Nanobody candidates against a DUF5666 domain-containing protein

The target is a DUF5666 domain-containing protein, a member of a family named for a domain of unknown function. The binder is a nanobody, a single antibody domain that reaches its target through three loops, CDR1 to CDR3, and here also through part of its framework. All structures and outcomes on this page come from a prediction model; no assay has measured binding. Both chains are numbered sequentially from their first residue.

Target sequence: MNLSRRILPVMLLLPAAAMAQQPARRGPNGGPVVTADGHPIELVLSGTTLTLFVSEENGRPMSSARANGRVTVQAAGQTATVTLAPAEPNRLVGTLAAPLAPGARVVFTGTLSDGHRVTARYVVE

Starting nanobody: EVQLLESGGGLVQPGGSLRLSCAASGRTSSINGTGWFRQAPGKGREFVATIKVKKGKTYYGDSVKGRFTISRDNSKNTAYLQMNSLRAEDTAVYYCAAWGEYLTYSGQYVVVYYWGQGTQVTVSS

Backbone model:
Amino acid sequence: MNLSRRILPVMLLLPAAAMAQQPARRGPNGGPVVTADGHPIELVLSGTTLTLFVSEENGRPMSSARANGRVTVQAAGQTATVTLAPAEPNRLVGTLAAPLAPGARVVFTGTLSDGHRVTARYVVE
Amino acid sequence: EVQLLESGGGLVQPGGSLRLSCAASGRTSSINGTGWFRQAPGKGREFVATIKVKKGKTYYGDSVKGRFTISRDNSKNTAYLQMNSLRAEDTAVYYCAAWGEYLTYSGQYVVVYYWGQGTQVTVSS
């Protein structure tokens, strides 16, 4: 077995600039992005705050003024539903009872400001 | 894997012009669109402009529409942002972005982003 294949710290030897050139795989706000009915939706978790950033298909922020929806969170066999409130310019925000651990599942269901009803699914990393 | 190299930033007087470039290399056939976001101190990343790779359709943020023009040279895998009538409010680090959509086994599209290192634009006033 090649010793270099077993050493995870090898990636830590890369220069910061070279690490910044690796695929970030995250959206403009640092979270995972999925497309729901052609709309990119980015999930950001910060403590107990859950934020969805909604964009037009072209990446331009999409107003959340007339949007609504909820998330269902599932962790360790438990399920909870959180109603989201619109926040300018393109966010839907909710408050969780507790921070989500890696492996938790988040399902957004809602209506976007253009009237489309969408579903987006995420697994917390 | 896609690498992005930005260039063209600098210091410019109000009312002046700059042209940013973003050269893509690597697995560029997976890219659906490219563009710029910018980040001023103490703020999040703001959508600036995007261009679709195939048809060349362009999109602009409200704050730059009419002043900035995005274009692409497909033979060089390079996008350009012409910034005219620059204002102090345009001072920011400009990040080139590229993204592709990938269908997962769940039937949901995931959006994968690639980011450049950023180039500083400073409009002195």
């Amino acid at each position: 077995m090649n010793l270099s294949r077993r050493i995870l710290p090898v990636m830590l030897l890369l220069p910061a600039a070279a690490m910044a050139q690796q695929p970030a795989r995250r959206g403009p706000n640092g979270g995972p992005v999925v497309t729901a009915d052609g709309h990119p939706i980015e999930l950001v978790l910060s403590g107990t705050t859950l934020t969805l950033f909604v964009s037009e298909e072209n990446g331009r922020p999409m107003s959340s003024a007339r949007a609504n929806g909820r998330v269902t969170v599932q962790a360790a066999g438990q399920t909870a539903t959180v109603t989201l409130a619109p926040a300018e310019p393109n966010r839907l925000v909710g408050t969780l009872a507790a921070p989500l651990a890696p492996g938790a599942r988040v399902v957004f269901t809602g209506t976007l400001s253009d009237g489309h009803r969408v579903t987006a699914r995420y697994v917390v990393e | 894997e896609v690498q992005l190299l930005e260039s063209g930033g600098g210091l410019v007087q109000p009312g002046g012009s700059l042209r940013l470039s973003c050269a893509a290399s690597g697995r560029t056939s997976s890219i659906n669109g490219t563009g710029w976001f910018r980040q001023a101190p103490g703020k999040g990343r703001e959508f600036v402009a995007t261009i679709k790779v195939k048809k060349g359709k362009t999109y602009y943020g409200d704050s730059v529409k009419g002043r900035f023009t995005i274009s692409r040279d497909n033979s060089k895998n390079t996008a350009y942002l012409q910034m005219n009538s620059l204002r102090a409010e345009d001072t920011a680090v400009y990040y080139c972005a590229a993204w592709g959509e990938y269908l997962t086994y769940s039937g949901q599209y995931v959006v994968v982003y690639y980011w450049g290192q950023g180039t500083q634009v400073t409009v002195s006033s």

The site on the target combines strand residues Val33, Val34, Thr35, Pro40, Thr119, Ala120 and Arg121 with two loops, Arg25 to Pro28 and Glu57 to Pro61. It is rich in arginine, with greasy patches at the valines and prolines. In the starting model, CDR3 of the nanobody lies along the strand: binder Tyr109 and Val111 pair backbone to backbone with target Thr35 and Val33, while Tyr113 covers Arg26, Gly27, Pro28 and Val33. Binder Gln108 reaches Val34 and Arg121. In CDR2, Thr50 and Tyr59 meet target Asn58, and framework Phe37, Phe47 and Trp115 cover parts of both loops. This starting nanobody is the first template.

The first candidate carries Y109R, in CDR3. The tyrosine pairs through its backbone with target Thr35. The mutation is predicted to destabilize the complex. The model finds no reliable placement for the variant, so new contacts cannot be read. One likely factor is that arginine brings a charge for which Thr35 offers no opposite partner. The template is unchanged.

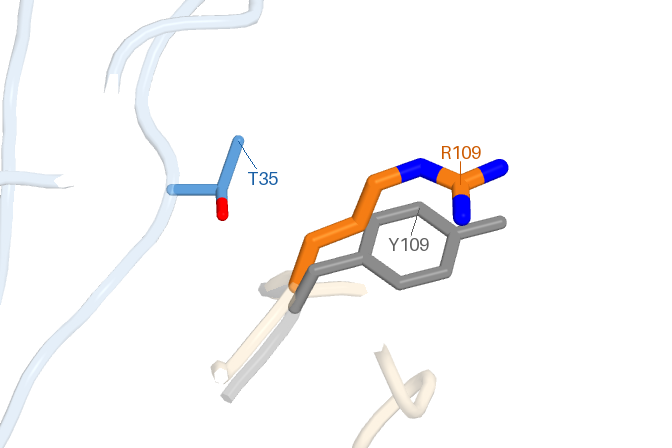
Close-up of Y109R at target Thr35, with the old side chain gray, the new one orange and the target blue. Here and below, any dashes link polar atoms that lie close in one sampled model; the text goes by what most predictions agree on, which may be fewer bonds.

Next comes Y109L/Y113T, both in CDR3. Tyr109 pairs with target Thr35; Tyr113 pairs with the backbone of Arg25 and lies against Arg26, Gly27, Pro28 and Val33. Together the mutations are predicted to destabilize the complex strongly, again without a trustworthy pose. Loss of the aromatic ring at 113 may contribute, but the pair does not separate the two effects. The template stays as it is.

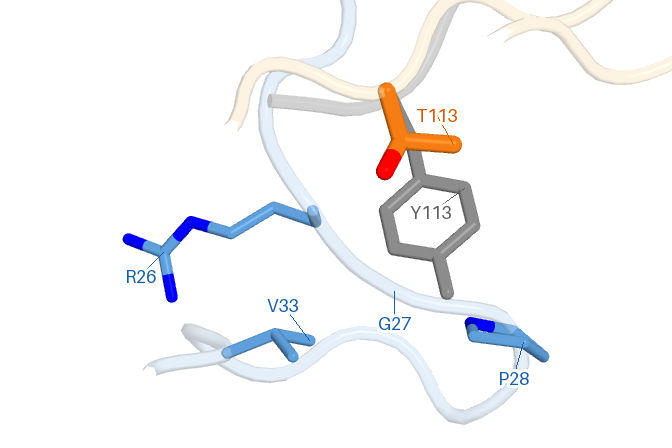
Close-up of Y113T laid onto the earlier design's pose, near target Arg26, Gly27, Pro28 and Val33.

V111T changes the CDR3 residue that pairs with target Val33 and packs against it. This candidate is predicted to stabilize the complex, and V111T enters the template. Thr111 keeps both contacts with Val33 and adds hydrogen bonds to target Thr35, one from its backbone and one from its side chain. The pose shifts a little, and binder Glu101 now rests on Thr35 as well. Threonine is close to valine in size but has a hydroxyl, which probably suits the polar Thr35 beside the greasy Val33.

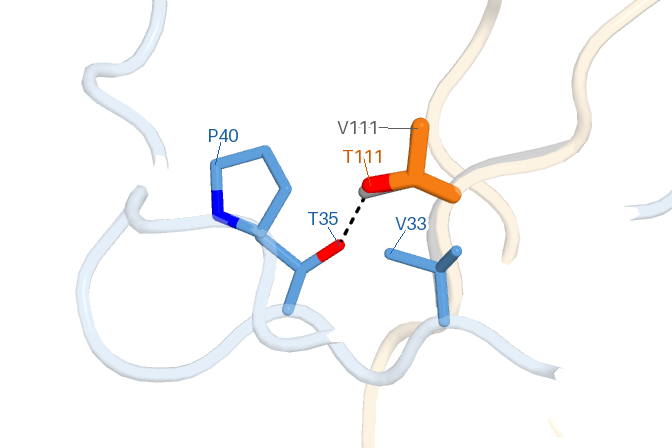
Close-up of V111T, with the old binder laid onto the new pose, near target Val33, Thr35 and Pro40.

In S106T, the CDR3 serine being replaced hydrogen-bonds through its backbone to target Arg121. The predicted stability hardly moves, and the template is kept. Thr106 has no steady contact with the target, which suggests that the lost hydrogen bond contributes little in this model.

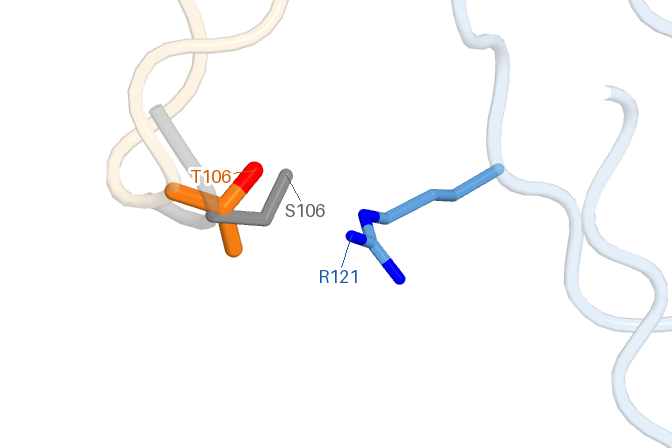
Close-up of S106T near target Arg121.

Q108D also faces Arg121. The template's Gln108 packs on target Val34 and Arg121, and its side chain hydrogen-bonds to the backbone of Arg121. The aspartate is predicted to destabilize the complex, so it is not carried forward. Asp108 does form a salt bridge with Arg121, but the packing on Val34 and the backbone hydrogen bond disappear. The shorter side chain probably gives up more than its charge returns.

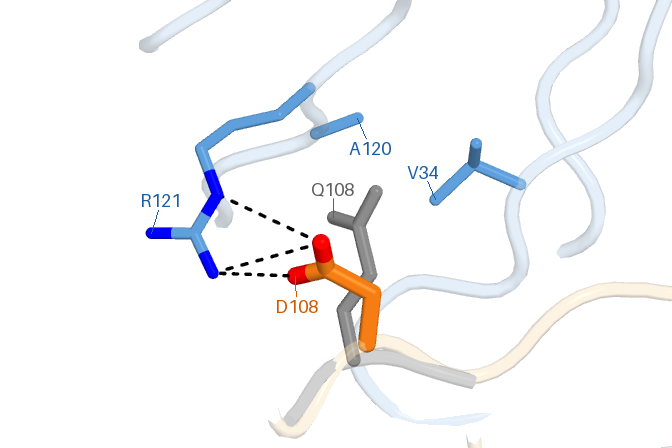
Close-up of Q108D near target Val34, Ala120 and Arg121.

Y113I tests an aliphatic side chain where Tyr113 covers target Arg26, Gly27, Pro28 and Val33. The model predicts that it destabilizes the complex strongly, and the template stands. The variant has no dependable pose to examine. Isoleucine is greasy but has no ring, so hydrophobic character alone is probably not enough here.

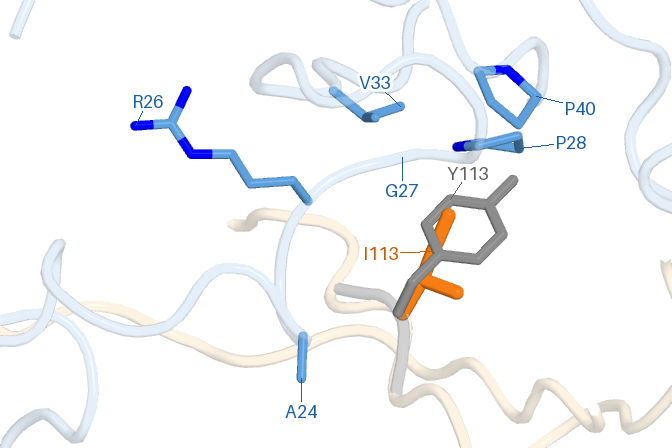
Close-up of Y113I laid onto the earlier design's pose, near target Arg26, Gly27, Pro28 and Val33.

With Y113K, the same tyrosine gives way to a long, positively charged side chain. This too is predicted to be strongly destabilizing, and the template does not change. Once more the placement is too uncertain to list contacts. Lysine lacks the ring and adds positive charge close to target Arg25 and Arg26, a likely poor match.

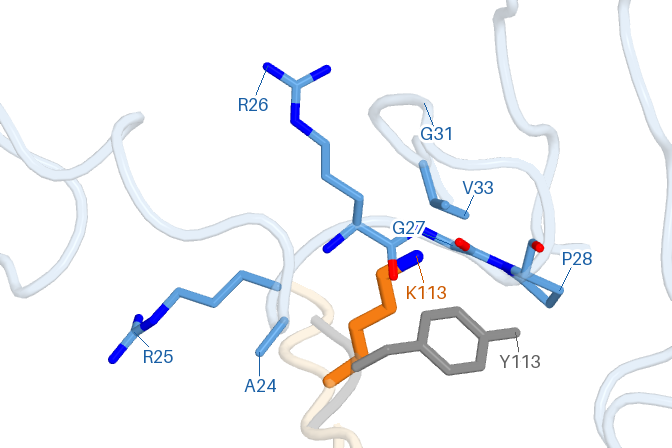
Close-up of Y113K laid onto the earlier design's pose, near target Arg25, Arg26, Gly27, Pro28 and Val33.

T50N/Y109L joins a CDR2 mutation to one in CDR3. The side chain of Thr50 hydrogen-bonds to the backbone of target Asn58, and Tyr109 pairs with Thr35. The pair is predicted to destabilize the complex strongly and is dropped. Yet Asn50 keeps its hydrogen bond and also packs on Asn58, while Leu109 keeps its pairing and packs on Thr35. Elsewhere, a salt bridge between binder Glu1 and target Arg25 is lost, as is the Ser106 hydrogen bond. These losses seem too modest to explain the size of the drop, and the blame cannot be divided between the two mutations.

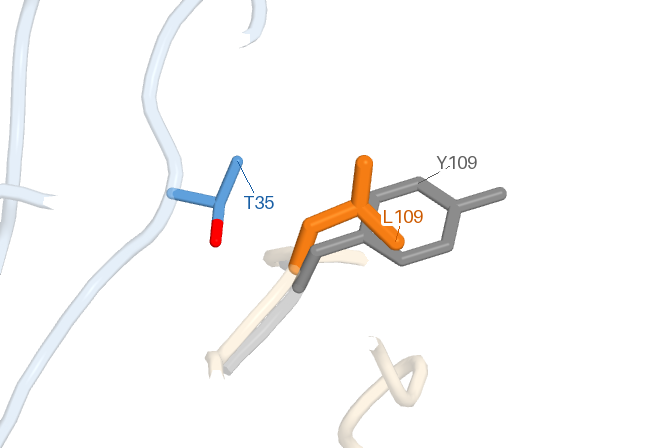
Close-up of Y109L, with the old binder laid onto the new pose, near target Thr35.

Y59R/Y114V alters Tyr59 in CDR2, which packs on target Asn58, and Tyr114 in CDR3, which makes only slight contact with Ala24 and Arg25. The model expects this candidate to destabilize the complex strongly, so the template remains. The nanobody settles in a different pose, where Arg59 has no lasting contact and Val114 packs on target Pro28. Losing the aromatic contact at Asn58 may matter, though the two mutations are not separated here.

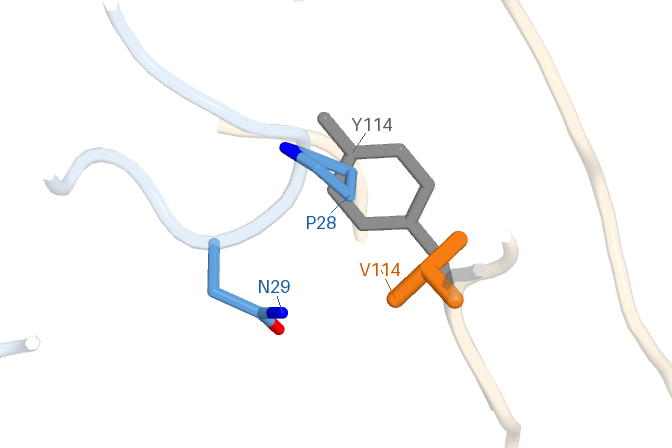
Close-up of Y114V, with the old binder laid onto the new pose, near target Pro28 and Asn29.

Y105I/Q108Y sits wholly in CDR3. Tyr105 has no steady target contact, whereas Gln108 packs on Val34 and Arg121 and hydrogen-bonds to the backbone of Arg121. The combination is predicted to destabilize the complex and is left out. Tyr108 packs on Arg121 and hydrogen-bonds to it but no longer covers Val34; Ile105 still touches nothing. The Glu1 salt bridge and the Ser106 hydrogen bond are also missing. The lost cover on Val34 is a possible cause, shared with Q108D, but Y105I may play a part.

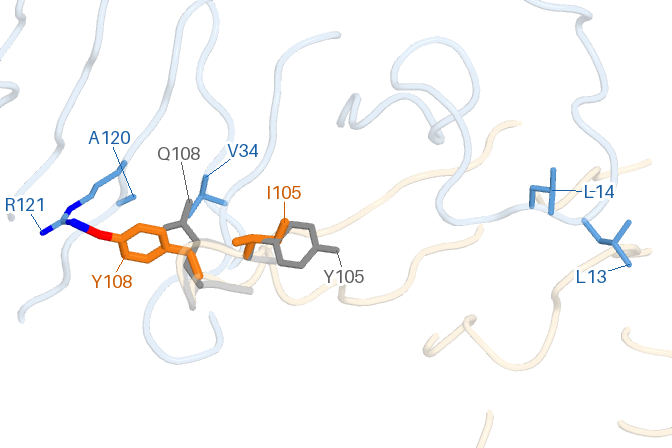
Close-up of Q108Y and Y105I near target Val34, Ala120 and Arg121.

Y102R/Y109S is another CDR3 pair. Tyr102 has no steady contact with the target, and Tyr109 pairs with Thr35. Here the complex is predicted to be stabilized, and both mutations join the template. Ser109 keeps the backbone pairing, and Arg102 still makes no steady contact. Binder Trp99 now packs on target Asn58, while the Ser106 hydrogen bond is lost. The contacts do not show clearly where the gain comes from, and neither mutation can claim it alone.

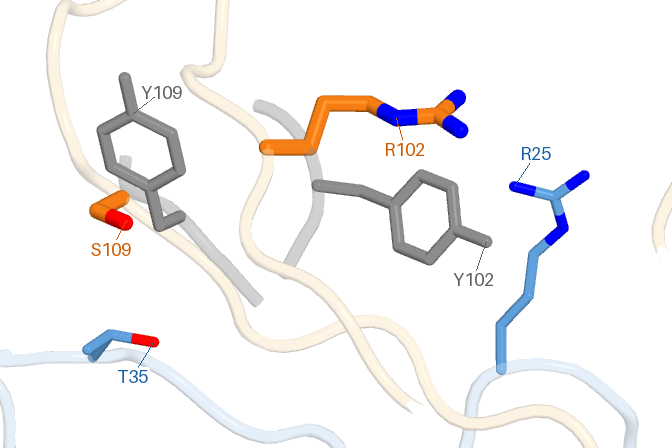
Close-up of Y109S and Y102R near target Arg25 and Thr35.

Y59R is now tried alone on the updated template, where Tyr59 packs on target Asn58. It is predicted to destabilize the complex and is rejected. Arg59 still packs on Asn58 and gains a salt bridge with Glu56, and the backbone of binder Tyr60 hydrogen-bonds to Arg60. Despite these additions the result is worse, perhaps because the tyrosine ring suits this surface better than a flexible charged chain.

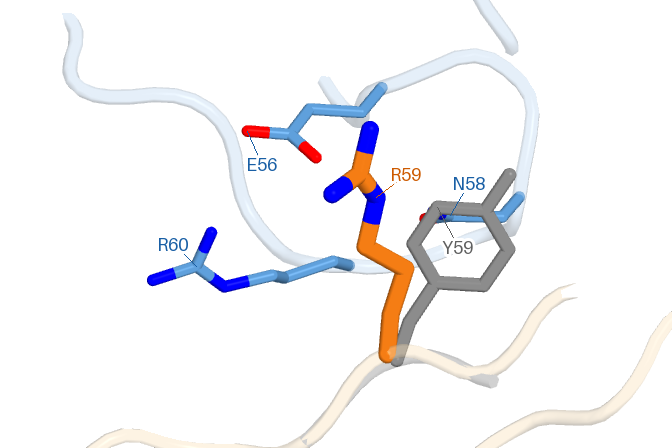
Close-up of Y59R, with the old binder laid onto the new pose, near target Glu56, Asn58 and Arg60.

W99M replaces the CDR3 tryptophan that packs on target Asn58. Predicted stability is about the same, and the template keeps its tryptophan. Met99 has no steady contact with the target, but binder Tyr59 now packs on Arg60, which may make up for the loss.

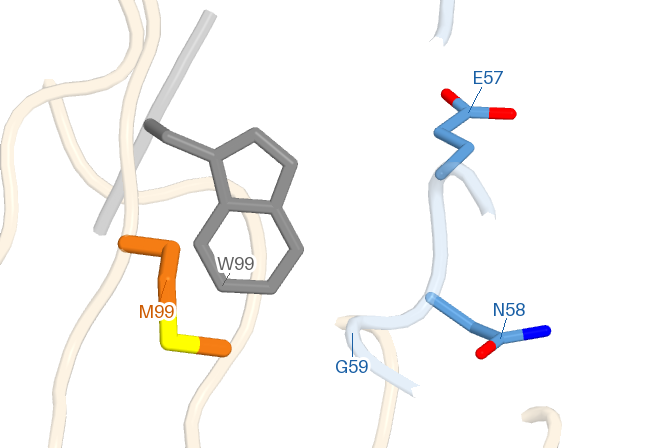
Close-up of W99M near target Glu57, Asn58 and Gly59.

S109I puts a branched aliphatic side chain where Ser109 pairs with target Thr35. The mutation is predicted to destabilize the complex strongly, so Ser109 stays. Ile109 retains the pairing and adds packing on Thr35, but Glu101 loses its packing there and Thr111 loses its backbone hydrogen bond to the same residue. A greasy side chain is probably a poor match for this polar spot.

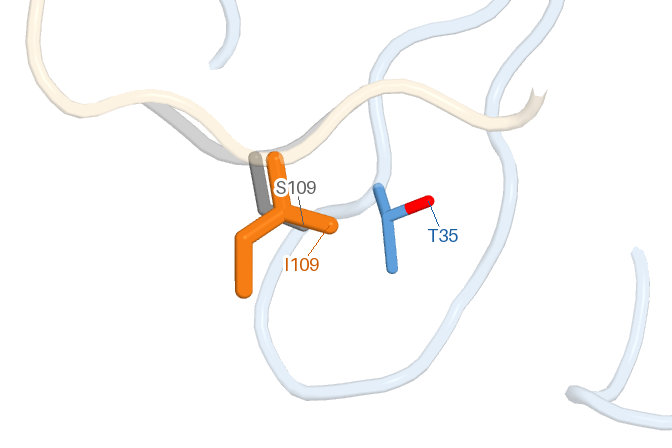
Close-up of S109I near target Thr35.

Y113I returns on the updated template, where Tyr113 pairs with the backbone of target Arg25 and packs on Arg26, Gly27, Pro28 and Val33. The prediction is once more strong destabilization, and the tyrosine is retained. No pose is firm enough to interpret. The repeat fits the view that this position needs its aromatic ring.

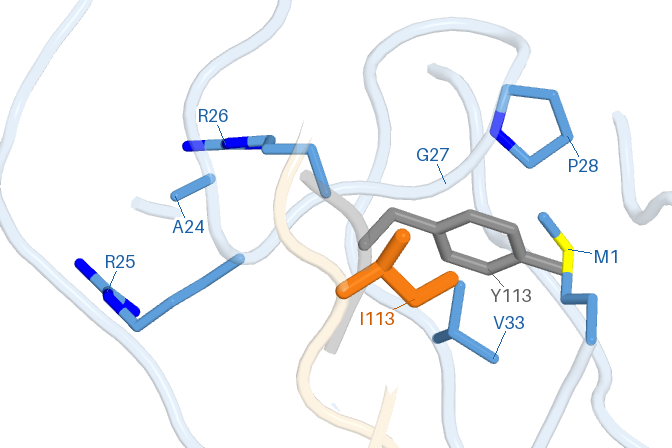
Close-up of Y113I near target Arg25, Arg26, Gly27, Pro28 and Val33.

G33Y places a large aromatic residue in CDR1, where Gly33 has no steady contact with the target. The candidate is predicted to stabilize the complex, and G33Y becomes part of the template. Tyr33 packs on target Glu57 and Asn58, and Trp99 extends onto Gly59. In exchange, the salt bridge from binder Lys52 to Glu57 and the packing of Val110 on Val34 are lost. The new aromatic surface over the loop probably outweighs them.

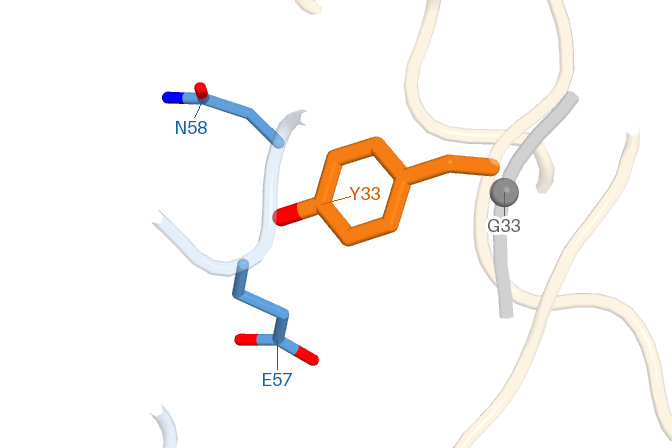
Close-up of G33Y near target Glu57 and Asn58.

V110L enlarges a CDR3 side chain next to the strand; the backbone of Val110 hydrogen-bonds to target Thr35. Predicted stability stays about level, and Val110 is kept. Leu110 packs on Val34 but no longer shows the hydrogen bond, so one contact may simply offset the other.

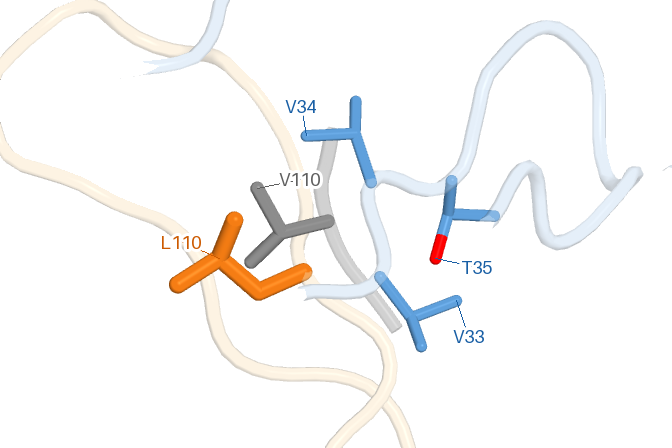
Close-up of V110L near target Val33, Val34 and Thr35.

The best design is therefore the starting nanobody with G33Y, Y102R, Y109S and V111T, and it is predicted to be far more stable in complex than the start.

Best design: EVQLLESGGGLVQPGGSLRLSCAASGRTSSINYTGWFRQAPGKGREFVATIKVKKGKTYYGDSVKGRFTISRDNSKNTAYLQMNSLRAEDTAVYYCAAWGERLTYSGQSVTVYYWGQGTQVTVSS

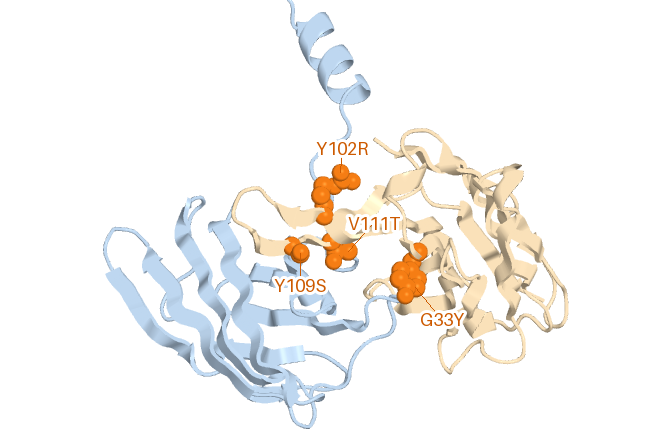
The whole final complex, with the target pale blue, the binder pale orange and the side chains that differ from the start shown as orange spheres.

Taken together, the predictions favor a binder that lines CDR3 along the target's Val33 to Thr35 strand and covers the two neighboring loops with aromatic residues. Position 113 calls for tyrosine over Arg26, Gly27, Pro28 and Val33: isoleucine and lysine each fail badly there, as does threonine in a pair. Position 111 favors threonine, which serves both Val33 and Thr35. At 109, backbone pairing with Thr35 is not enough by itself. Serine does well, though only alongside Y102R; isoleucine and arginine do poorly, and leucine appears only in pairs that fail.

Position 108 favors glutamine, long enough to cover Val34 and reach the backbone of Arg121. Aspartate gains a salt bridge and still loses out, and tyrosine does no better in its pair. Around Asn58, aromatic side chains at 33 and 59 are favored, while position 99 tolerates a change from tryptophan to methionine. Positions 106 and 110 also tolerate the similar residues tried. The main things to avoid are trading Tyr113 for a side chain without a ring, placing greasy side chains at 109, and giving up well-fitted contacts for a single new salt bridge.